The binder, a nanobody, covers a surface where helices, strands and connecting loops meet on its target, an Activator of Hsp90 ATPase homologue 1/2-like C-terminal domain-containing protein. All structures here are predicted, and every effect on binding is a model's assessment of the interface rather than a measurement.

Target sequence: MTDIEIDQFIAREPAAVWRALTEPELLARWWATGDIKPVVGHRFTLDMGSWGQQPCEVLEVEEGRLLSFTFAEGSLDTTITWRLEPEGAGTRLFLRHAGFAADSPALKGMGNGWPALIRRIEPALA

Starting nanobody: QVQLVESGGRLVQTGGSLRLSCAASGDISSIFIQGWFRQAPGKEREFVAAITVDKGRTYYADSVAGRFTISRDNAKNTVALQMNSLKPEDTAIYYCAAKEDLLSDGEGEYWGQGTQVTVSS

The predicted pose of the binder on its target:
């Protein structure tokens, strides 16, 4: 397996979850500081604290539904894709983090890290 | 569980060179990136250099770029920091660190106990 695929229900409307993925102030509450914008071709960095900034570039945007960007060009060379679907009064959030080499230790490490991080989104929207 | 052990810190003169080493042991199968941080008295710990395990890509803080070189010996699971043209400002405790992912601090992050580097005038 060279991809990480996770989905999780978030008890917040899709518009709120979209803001958590696309607005820097909200992103910083659950993940990282960075000048993210939902604009194809926008280049930005995500500040991972102790380990510094990771370069990113937005690849695809469907407002309120899908955001895809490259992550860690030059080190991981992977792609992160977020997709949102309404589920009741809340949101089903899908993550695909793709492009890992099959034997990369990063595939295991990132796969271990994502579930706990995603669980921080709902509290961040309070 | 991952253990990191630094060695090589000592007193050196301004303009001198020093090589630090860090040995990693335990369950290192998910370690993606290894690096060096330092903390001078009265200052916050700061990033110095890092190297990825799979591709060997290197990263340096601006304050050490061109003077320090990080390297990794895959066969021995060791990371080294070659420090040249040392300045008094490089005086600090140097910590080896390793991380499983690039997504969050804390979990999957491992630290050595540190080795003292002192650069005299």
């Amino acid at each position: 397996m060279t991809d990480i695929e996770i989905d999780q229900f978030i008890a917040r409307e899709p518009a709120a979850v979209w803001r958590a993925l696309t607005e820097p102030e909200l992103l910083a509450r659950w993940w990282a500081t960075g000048d993210i914008k939902p604009v194809v071709g926008h280049r930005f960095t995500l500040d991972m604290g102790s380990w510094g900034q990771q370069p990113c570039e937005v690849l695809e945007v469907e407002e309120g539904r899908l955001l895809s960007f490259t992550f860690a060009e030059g080190s991981l060379d992977t792609t992160i894709t977020w997709r949102l679907e309404p589920e009741g009064a809340g949101t089903r959030l899908f993550l695909r983090h793709a492009g890992f080499a099959a034997d990369s230790p990063a595939l295991k490490g990132m796969g271990n890290g994502w579930p706990a991080l995603i669980r921080r989104i709902e509290p961040a929207l309070a | 569980q991952v253990q990191l052990v630094e060695s090589g810190g000592r007193l050196v003169q301004t303009g001198g060179s020093l090589r630090l080493s860090c040995a990693a042991s335990g369950d290192i199968s998910s370690i993606f990136i290894q690096g060096w941080f330092r903390q001078a008295p009265g200052k916050e710990r700061e990033f110095v250099a890092a190297i990825t395990v799979d591709k060997g890509r290197t990263y340096y803080a601006d304050s050490v770029a061109g003077r320090f070189t990080i390297s990794r010996d895959n066969a021995k699971n060791t990371v080294a920091l070659q420090m040249n043209s040392l300045k008094p400002e490089d005086t600090a405790i140097y910590y080896c660190a390793a991380k499983e992912d690039l997504l969050s601090d804390g979990e999957g992050e491992y630290w050595g106990q540190g080795t003292q580097v002192t650069v005299s005038s």

Numbering is sequential along each chain and follows no antibody scheme. Initially, the binder's I33, F37, A50, A97 and K99 surround W51 on a target strand. CDR1 reaches the target's helical A106 and K108, CDR2 lies along its G74 to D77 loop, and CDR3 covers a largely nonpolar patch around its M110. Each round modifies the parent sequence, meaning the best design so far.

## Round 1: K55R

The CDR2 replacement K55R leaves predicted binding about the same. Lysine and arginine both form a salt bridge with target D77, so either positive group appears to serve. The parent sequence is kept.

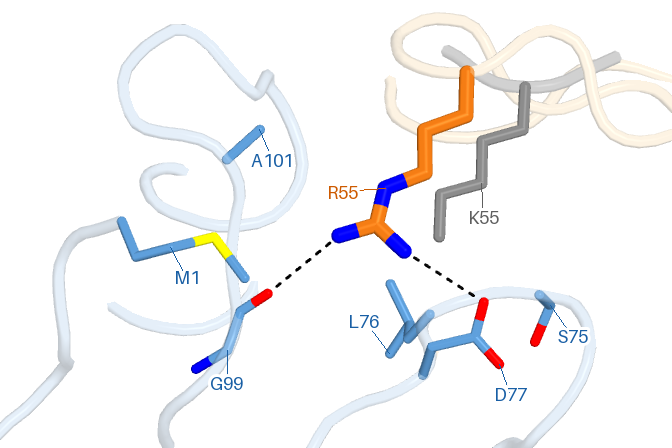
Binder K55R near target L76, D77 and G99, with the old side chain gray, the new one orange and target residues blue. Each close-up shows one of several predicted models, with close polar atoms joined by dashes; the description keeps to bonds found in a majority of the models.

## Round 2: D54N and L103R

With D54N in CDR2 and L103R in CDR3, the design ranks worse and is set aside. In the parent sequence, D54 hydrogen-bonds to target S104, while L103 rests against target M110, G113 and W114 and bonds through its backbone to target W31. The variant cannot be placed reliably. A charge in leucine's nonpolar surroundings is a plausible cause, but neither replacement is isolated.

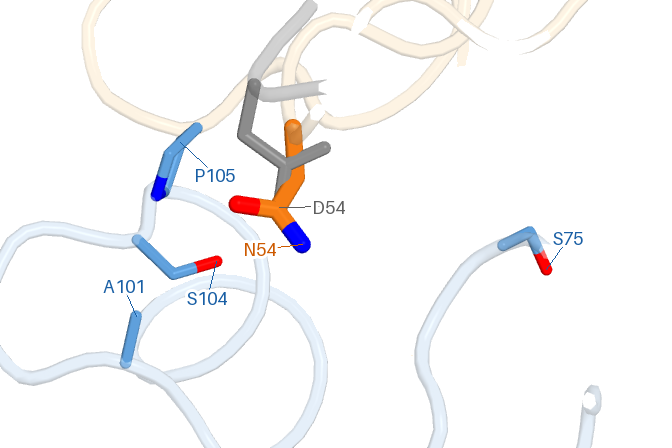
Binder D54N near target A101, S104 and P105, with the variant laid onto the earlier design's pose.

## Round 3: R57G and S104I

Combining R57G in CDR2 with S104I in CDR3 gives a better predicted binder. Glycine gives up arginine's packing and hydrogen bond with the backbone of target G74. Isoleucine settles against the target's helical L117 and R120, which serine only grazed. Added nonpolar contact or a freer CDR2 could each explain the gain, and both replacements enter the parent sequence.

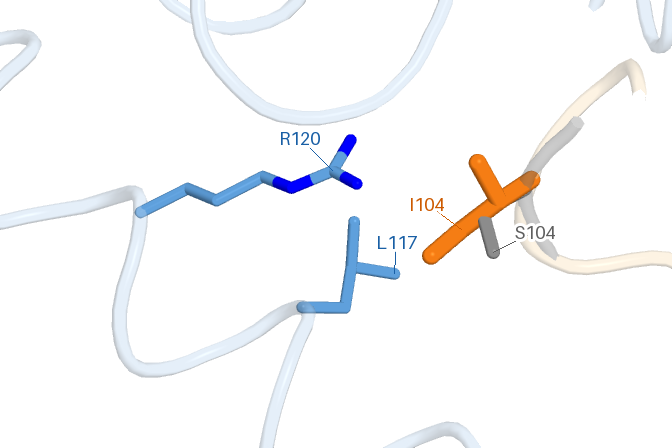
Binder S104I beside target L117 and R120.

## Round 4: L102V

L102V in CDR3 makes predicted binding much weaker. Leucine reaches target Q54, F71, L76 and M110, whereas the valine variant has no dependable placement. The shorter, beta-branched side chain probably cannot fill this mostly hydrophobic site, and leucine stays.

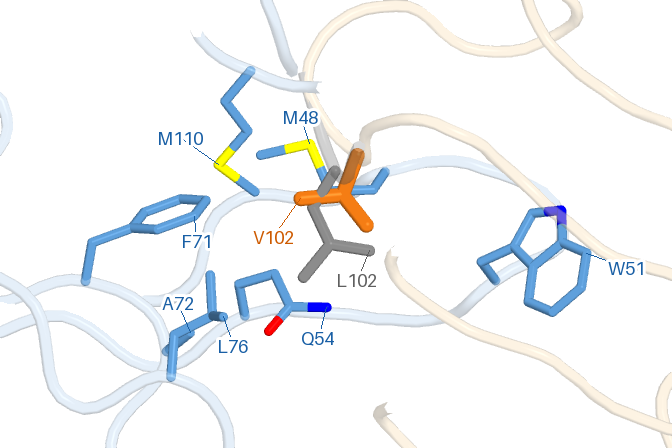
Binder L102V among target Q54, F71, L76 and M110.

## Round 5: F32L and K55Y

The variant with F32L in CDR1 and K55Y in CDR2 is far less likely to bind, by the model. In the parent sequence, F32 lies against target L76, P105 and A106, and K55 pairs with target D77 and hydrogen-bonds to the target's L76 backbone. Tyrosine cannot keep the salt bridge, but the new pose is too uncertain to apportion the loss. Neither replacement is retained.

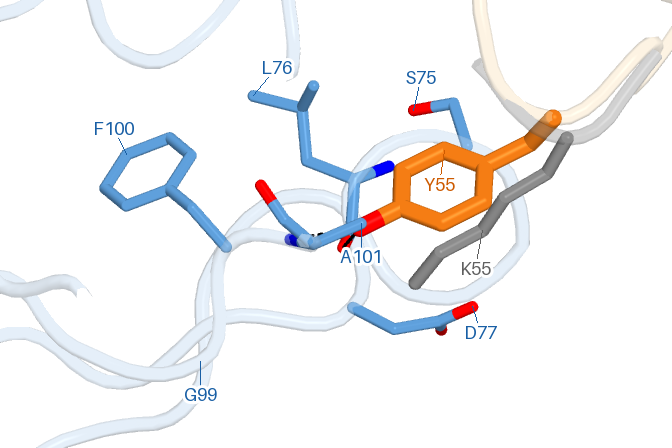
Binder K55Y near target L76, D77 and G99.

## Round 6: Q34D

Q34D in CDR1 is computed to be strongly unfavorable and is dropped. Both side chains only brush target W51, so the contacts do not explain the result. One possibility is that a negative charge is poorly accommodated at the base of the loop.

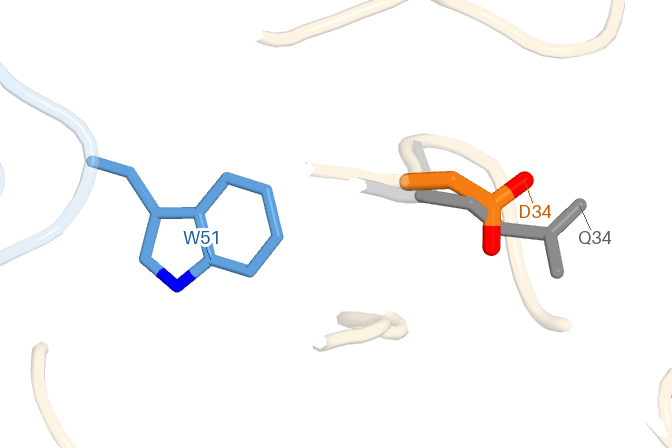
Binder Q34D beside target W51.

## Round 7: F32A

With F32A in CDR1, predicted binding is much stronger. Phenylalanine met target L76, P105 and A106, while alanine sits against target A106 and M110. Elsewhere, binder F47 gains contact with target W51, binder T52 reaches target L76, and binder D54 hydrogen-bonds to the target's A101 backbone.

The binder also loses K55's salt bridge to target D77 and Y59's hydrogen bonds to the backbone of target G74 and S75. Removing the ring seems to allow a closer fit that outweighs these polar losses. A32 joins the parent sequence.

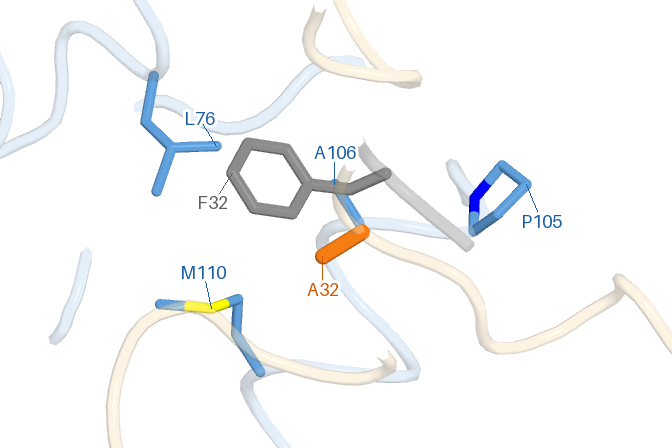
Binder F32A among target L76, P105, A106 and M110.

## Round 8: I33N

I33N in CDR1 yields a far poorer predicted binder and is discarded. Asparagine still touches target W51, as isoleucine did, but a polar amide is presumably a worse partner for the indole ring. Binder L102 also loses contact with target M48 and Q54.

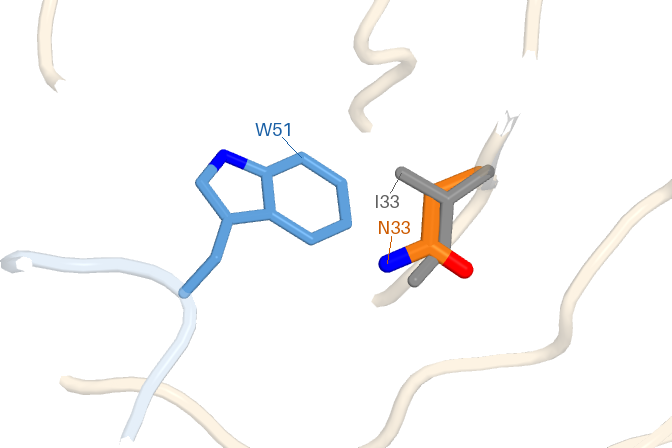
Binder I33N beside target W51.

## Round 9: D101N

The CDR3 variant D101N ranks about level with the parent sequence, which remains in place. Either residue leans on target M110, suggesting that the charge is dispensable. Binder L102 again parts from target M48 and Q54, so that loss alone is unlikely to explain the I33N result.

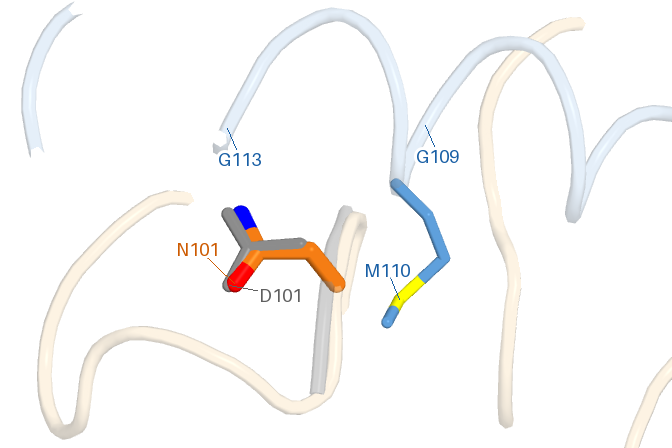
Binder D101N near target G109, M110 and G113.

## Round 10: G57A

G57A in CDR2 ranks far worse. Glycine only skims target G74 and S75, whereas alanine presses against S75. Binder K55 regains its salt bridge, but the binder's A32, F47 and T52 lose their respective contacts with target M110, W51 and L76. Even a methyl group may obstruct the fit that arose with F32A, and glycine is kept.

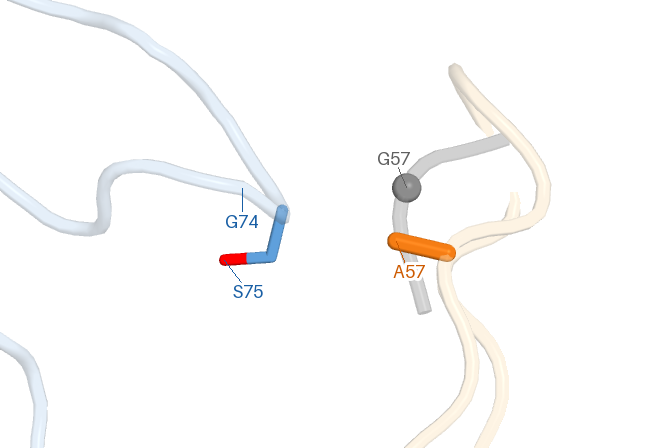
Binder G57A beside target G74 and S75.

## Round 11: I31F and A32F

Together, I31F and A32F in CDR1 weaken predicted binding greatly. Position 31 remains marginal, close to target P105, while F32 touches target L76 and A106 and no longer reaches M110. Binder F47, T52 and V53 lose packing too. This agrees with a reversal of round 7, although I31F may contribute. The pair is not adopted.

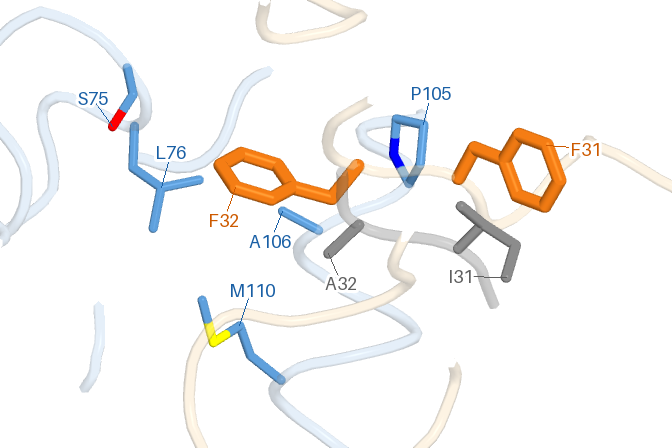
Binder I31F and A32F near target L76, P105, A106 and M110.

## Round 12: L103K

By the model, L103K in CDR3 makes the nanobody much less likely to bind. Leucine nestles among target W31, M110, G113 and W114, and no reliable pose emerges with lysine. The site appears to disfavor a long, charged side chain, which also fits the L103R variant of round 2. Leucine remains.

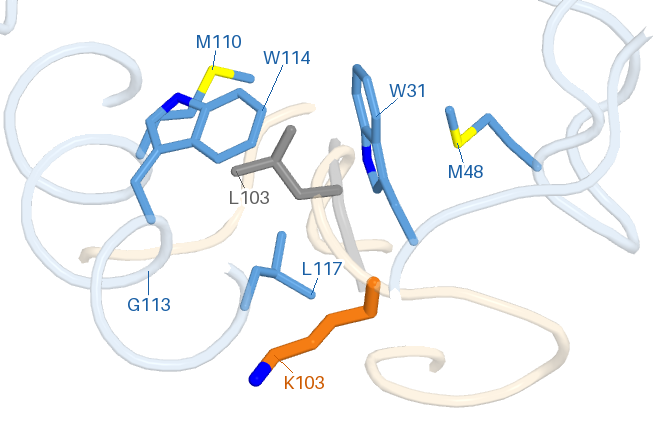
Binder L103K among target W31, M110, G113 and W114.

## Round 13: G57R

Restoring the original CDR2 arginine through G57R is computed to be highly unfavorable. It contacts target G74 and S75 more fully than glycine, yet binder A32, F47 and T52 lose the same contacts as with G57A. The shared pattern suggests that this pose needs glycine's small size or backbone freedom, and G57 is retained.

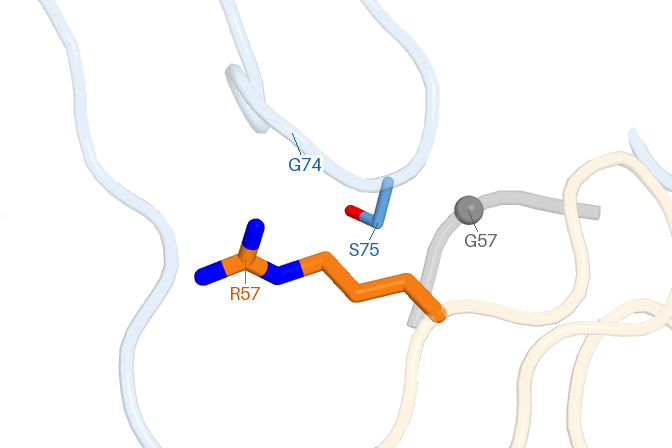
Binder G57R beside target G74 and S75.

## Round 14: L102R

L102R in CDR3 produces a much poorer predicted binder. Leucine's contacts with target M48, Q54, L76 and M110 disappear, and arginine finds no consistent partner. Binder A32 and D54 also lose their hold on target M110 and A101, respectively. The site probably cannot house a large, charged group, and the parent sequence stands.

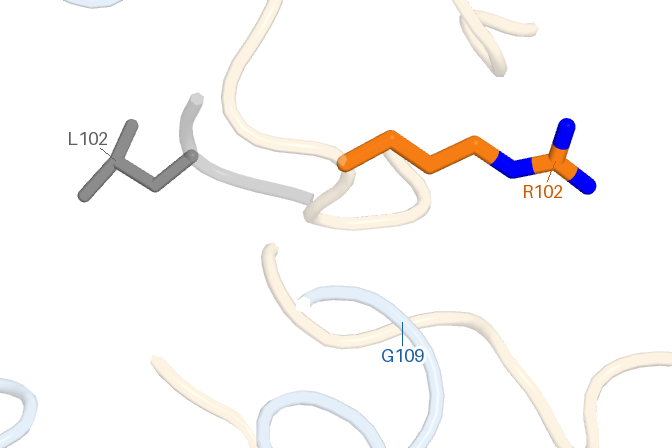
Binder L102R near target G109, with the old binder laid onto the new pose.

## Round 15: A32F and G57S

With A32F in CDR1 and G57S in CDR2, the design ranks far worse and is not carried forward. F32 returns to target L76, P105 and A106, while serine scarcely reaches target G74. The earlier polar contacts of binder K55 and Y59 reappear, and those gained by binder F47, T52 and D54 in round 7 vanish. The interface seems to revert to its older arrangement, which either replacement could promote.

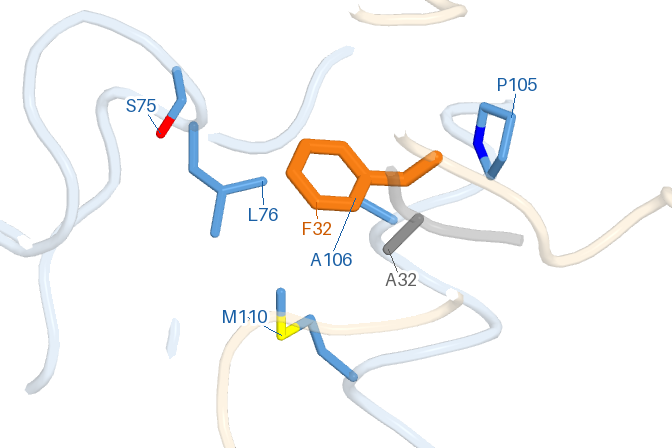
Binder A32F among target L76, P105, A106 and M110.

## Round 16: S29R and L102A

Pairing S29R in CDR1 with L102A in CDR3 leaves predicted binding far weaker. Arginine loses serine's hydrogen bond to target K108 and only grazes target P105. Alanine keeps just a trace of leucine's contact with target L76 and M110. An underfilled site would agree with L102V, but S29R may share responsibility. Both are dropped.

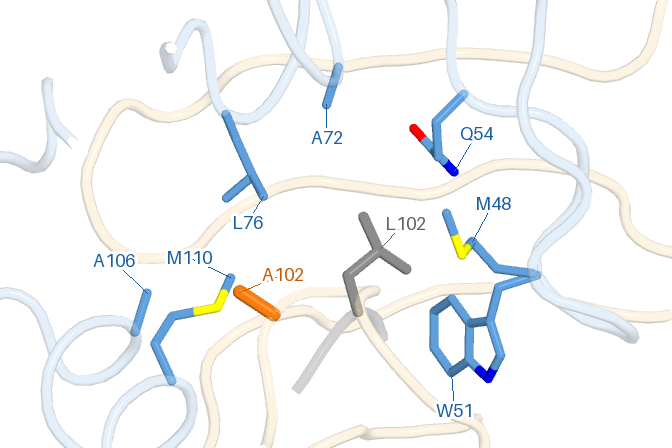
Binder L102A among target M48, Q54, L76 and M110.

## Round 17: K55R and D101S

K55R in CDR2 with D101S in CDR3 is computed to be very unfavorable, so the parent sequence is unchanged. Arginine keeps lysine's hydrogen bonds to the backbone of target L76 and G99 but loses the one to target D77. Serine still touches target M110, while binder A32, D54 and L102 lose contacts. K55R was neutral in an earlier parent sequence and D101S is untested alone, so the cause is unresolved.

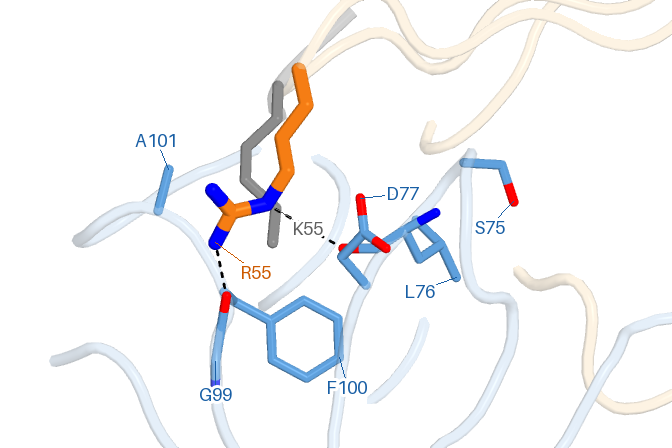
Binder K55R near target L76, D77 and G99.

## The resulting design

The best design carries F32A, R57G and S104I. It is a far better predicted binder than the starting nanobody, and its interface is modelled with confidence.

Final sequence: QVQLVESGGRLVQTGGSLRLSCAASGDISSIAIQGWFRQAPGKEREFVAAITVDKGGTYYADSVAGRFTISRDNAKNTVALQMNSLKPEDTAIYYCAAKEDLLIDGEGEYWGQGTQVTVSS

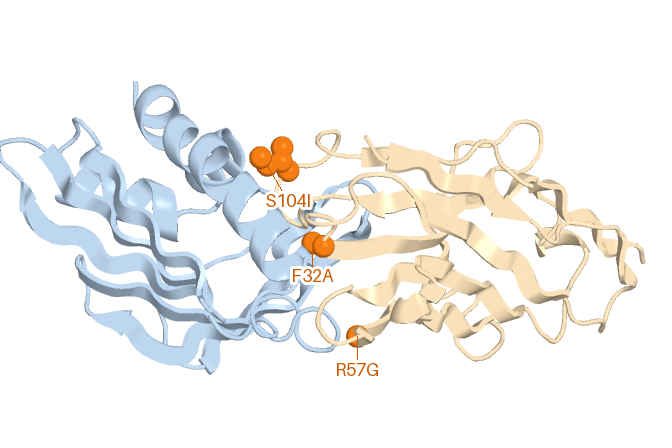
The final complex, with the target pale blue, the binder pale orange and the side chains changed by F32A, R57G and S104I as orange spheres.

The predictions favor hydrophobic CDR3 side chains around target M110, with leucine at binder positions 102 and 103. The neighboring I104 contacts target L117, although its own contribution is not isolated, and position 101 accepts aspartate or asparagine. Target W51 is best served by the binder's nonpolar I33, accompanied by framework F37 and F47. Hydrogen bonds from binder S29, D54, K55, Y59 and D105 border these patches, along with a salt bridge from binder E107 to target R120.

The predictions also favor small residues where the binder approaches closely: alanine at 32, against target A106 and M110, and glycine at 57, beside target G74 and S75. They argue against phenylalanine at binder position 32, a side chain at 57, asparagine at 33, aspartate at 34, shorter residues at 102 and positive charge at 102 or 103. On this surface, close nonpolar fit appears to matter more for predicted binding than preserving the salt bridge to target D77.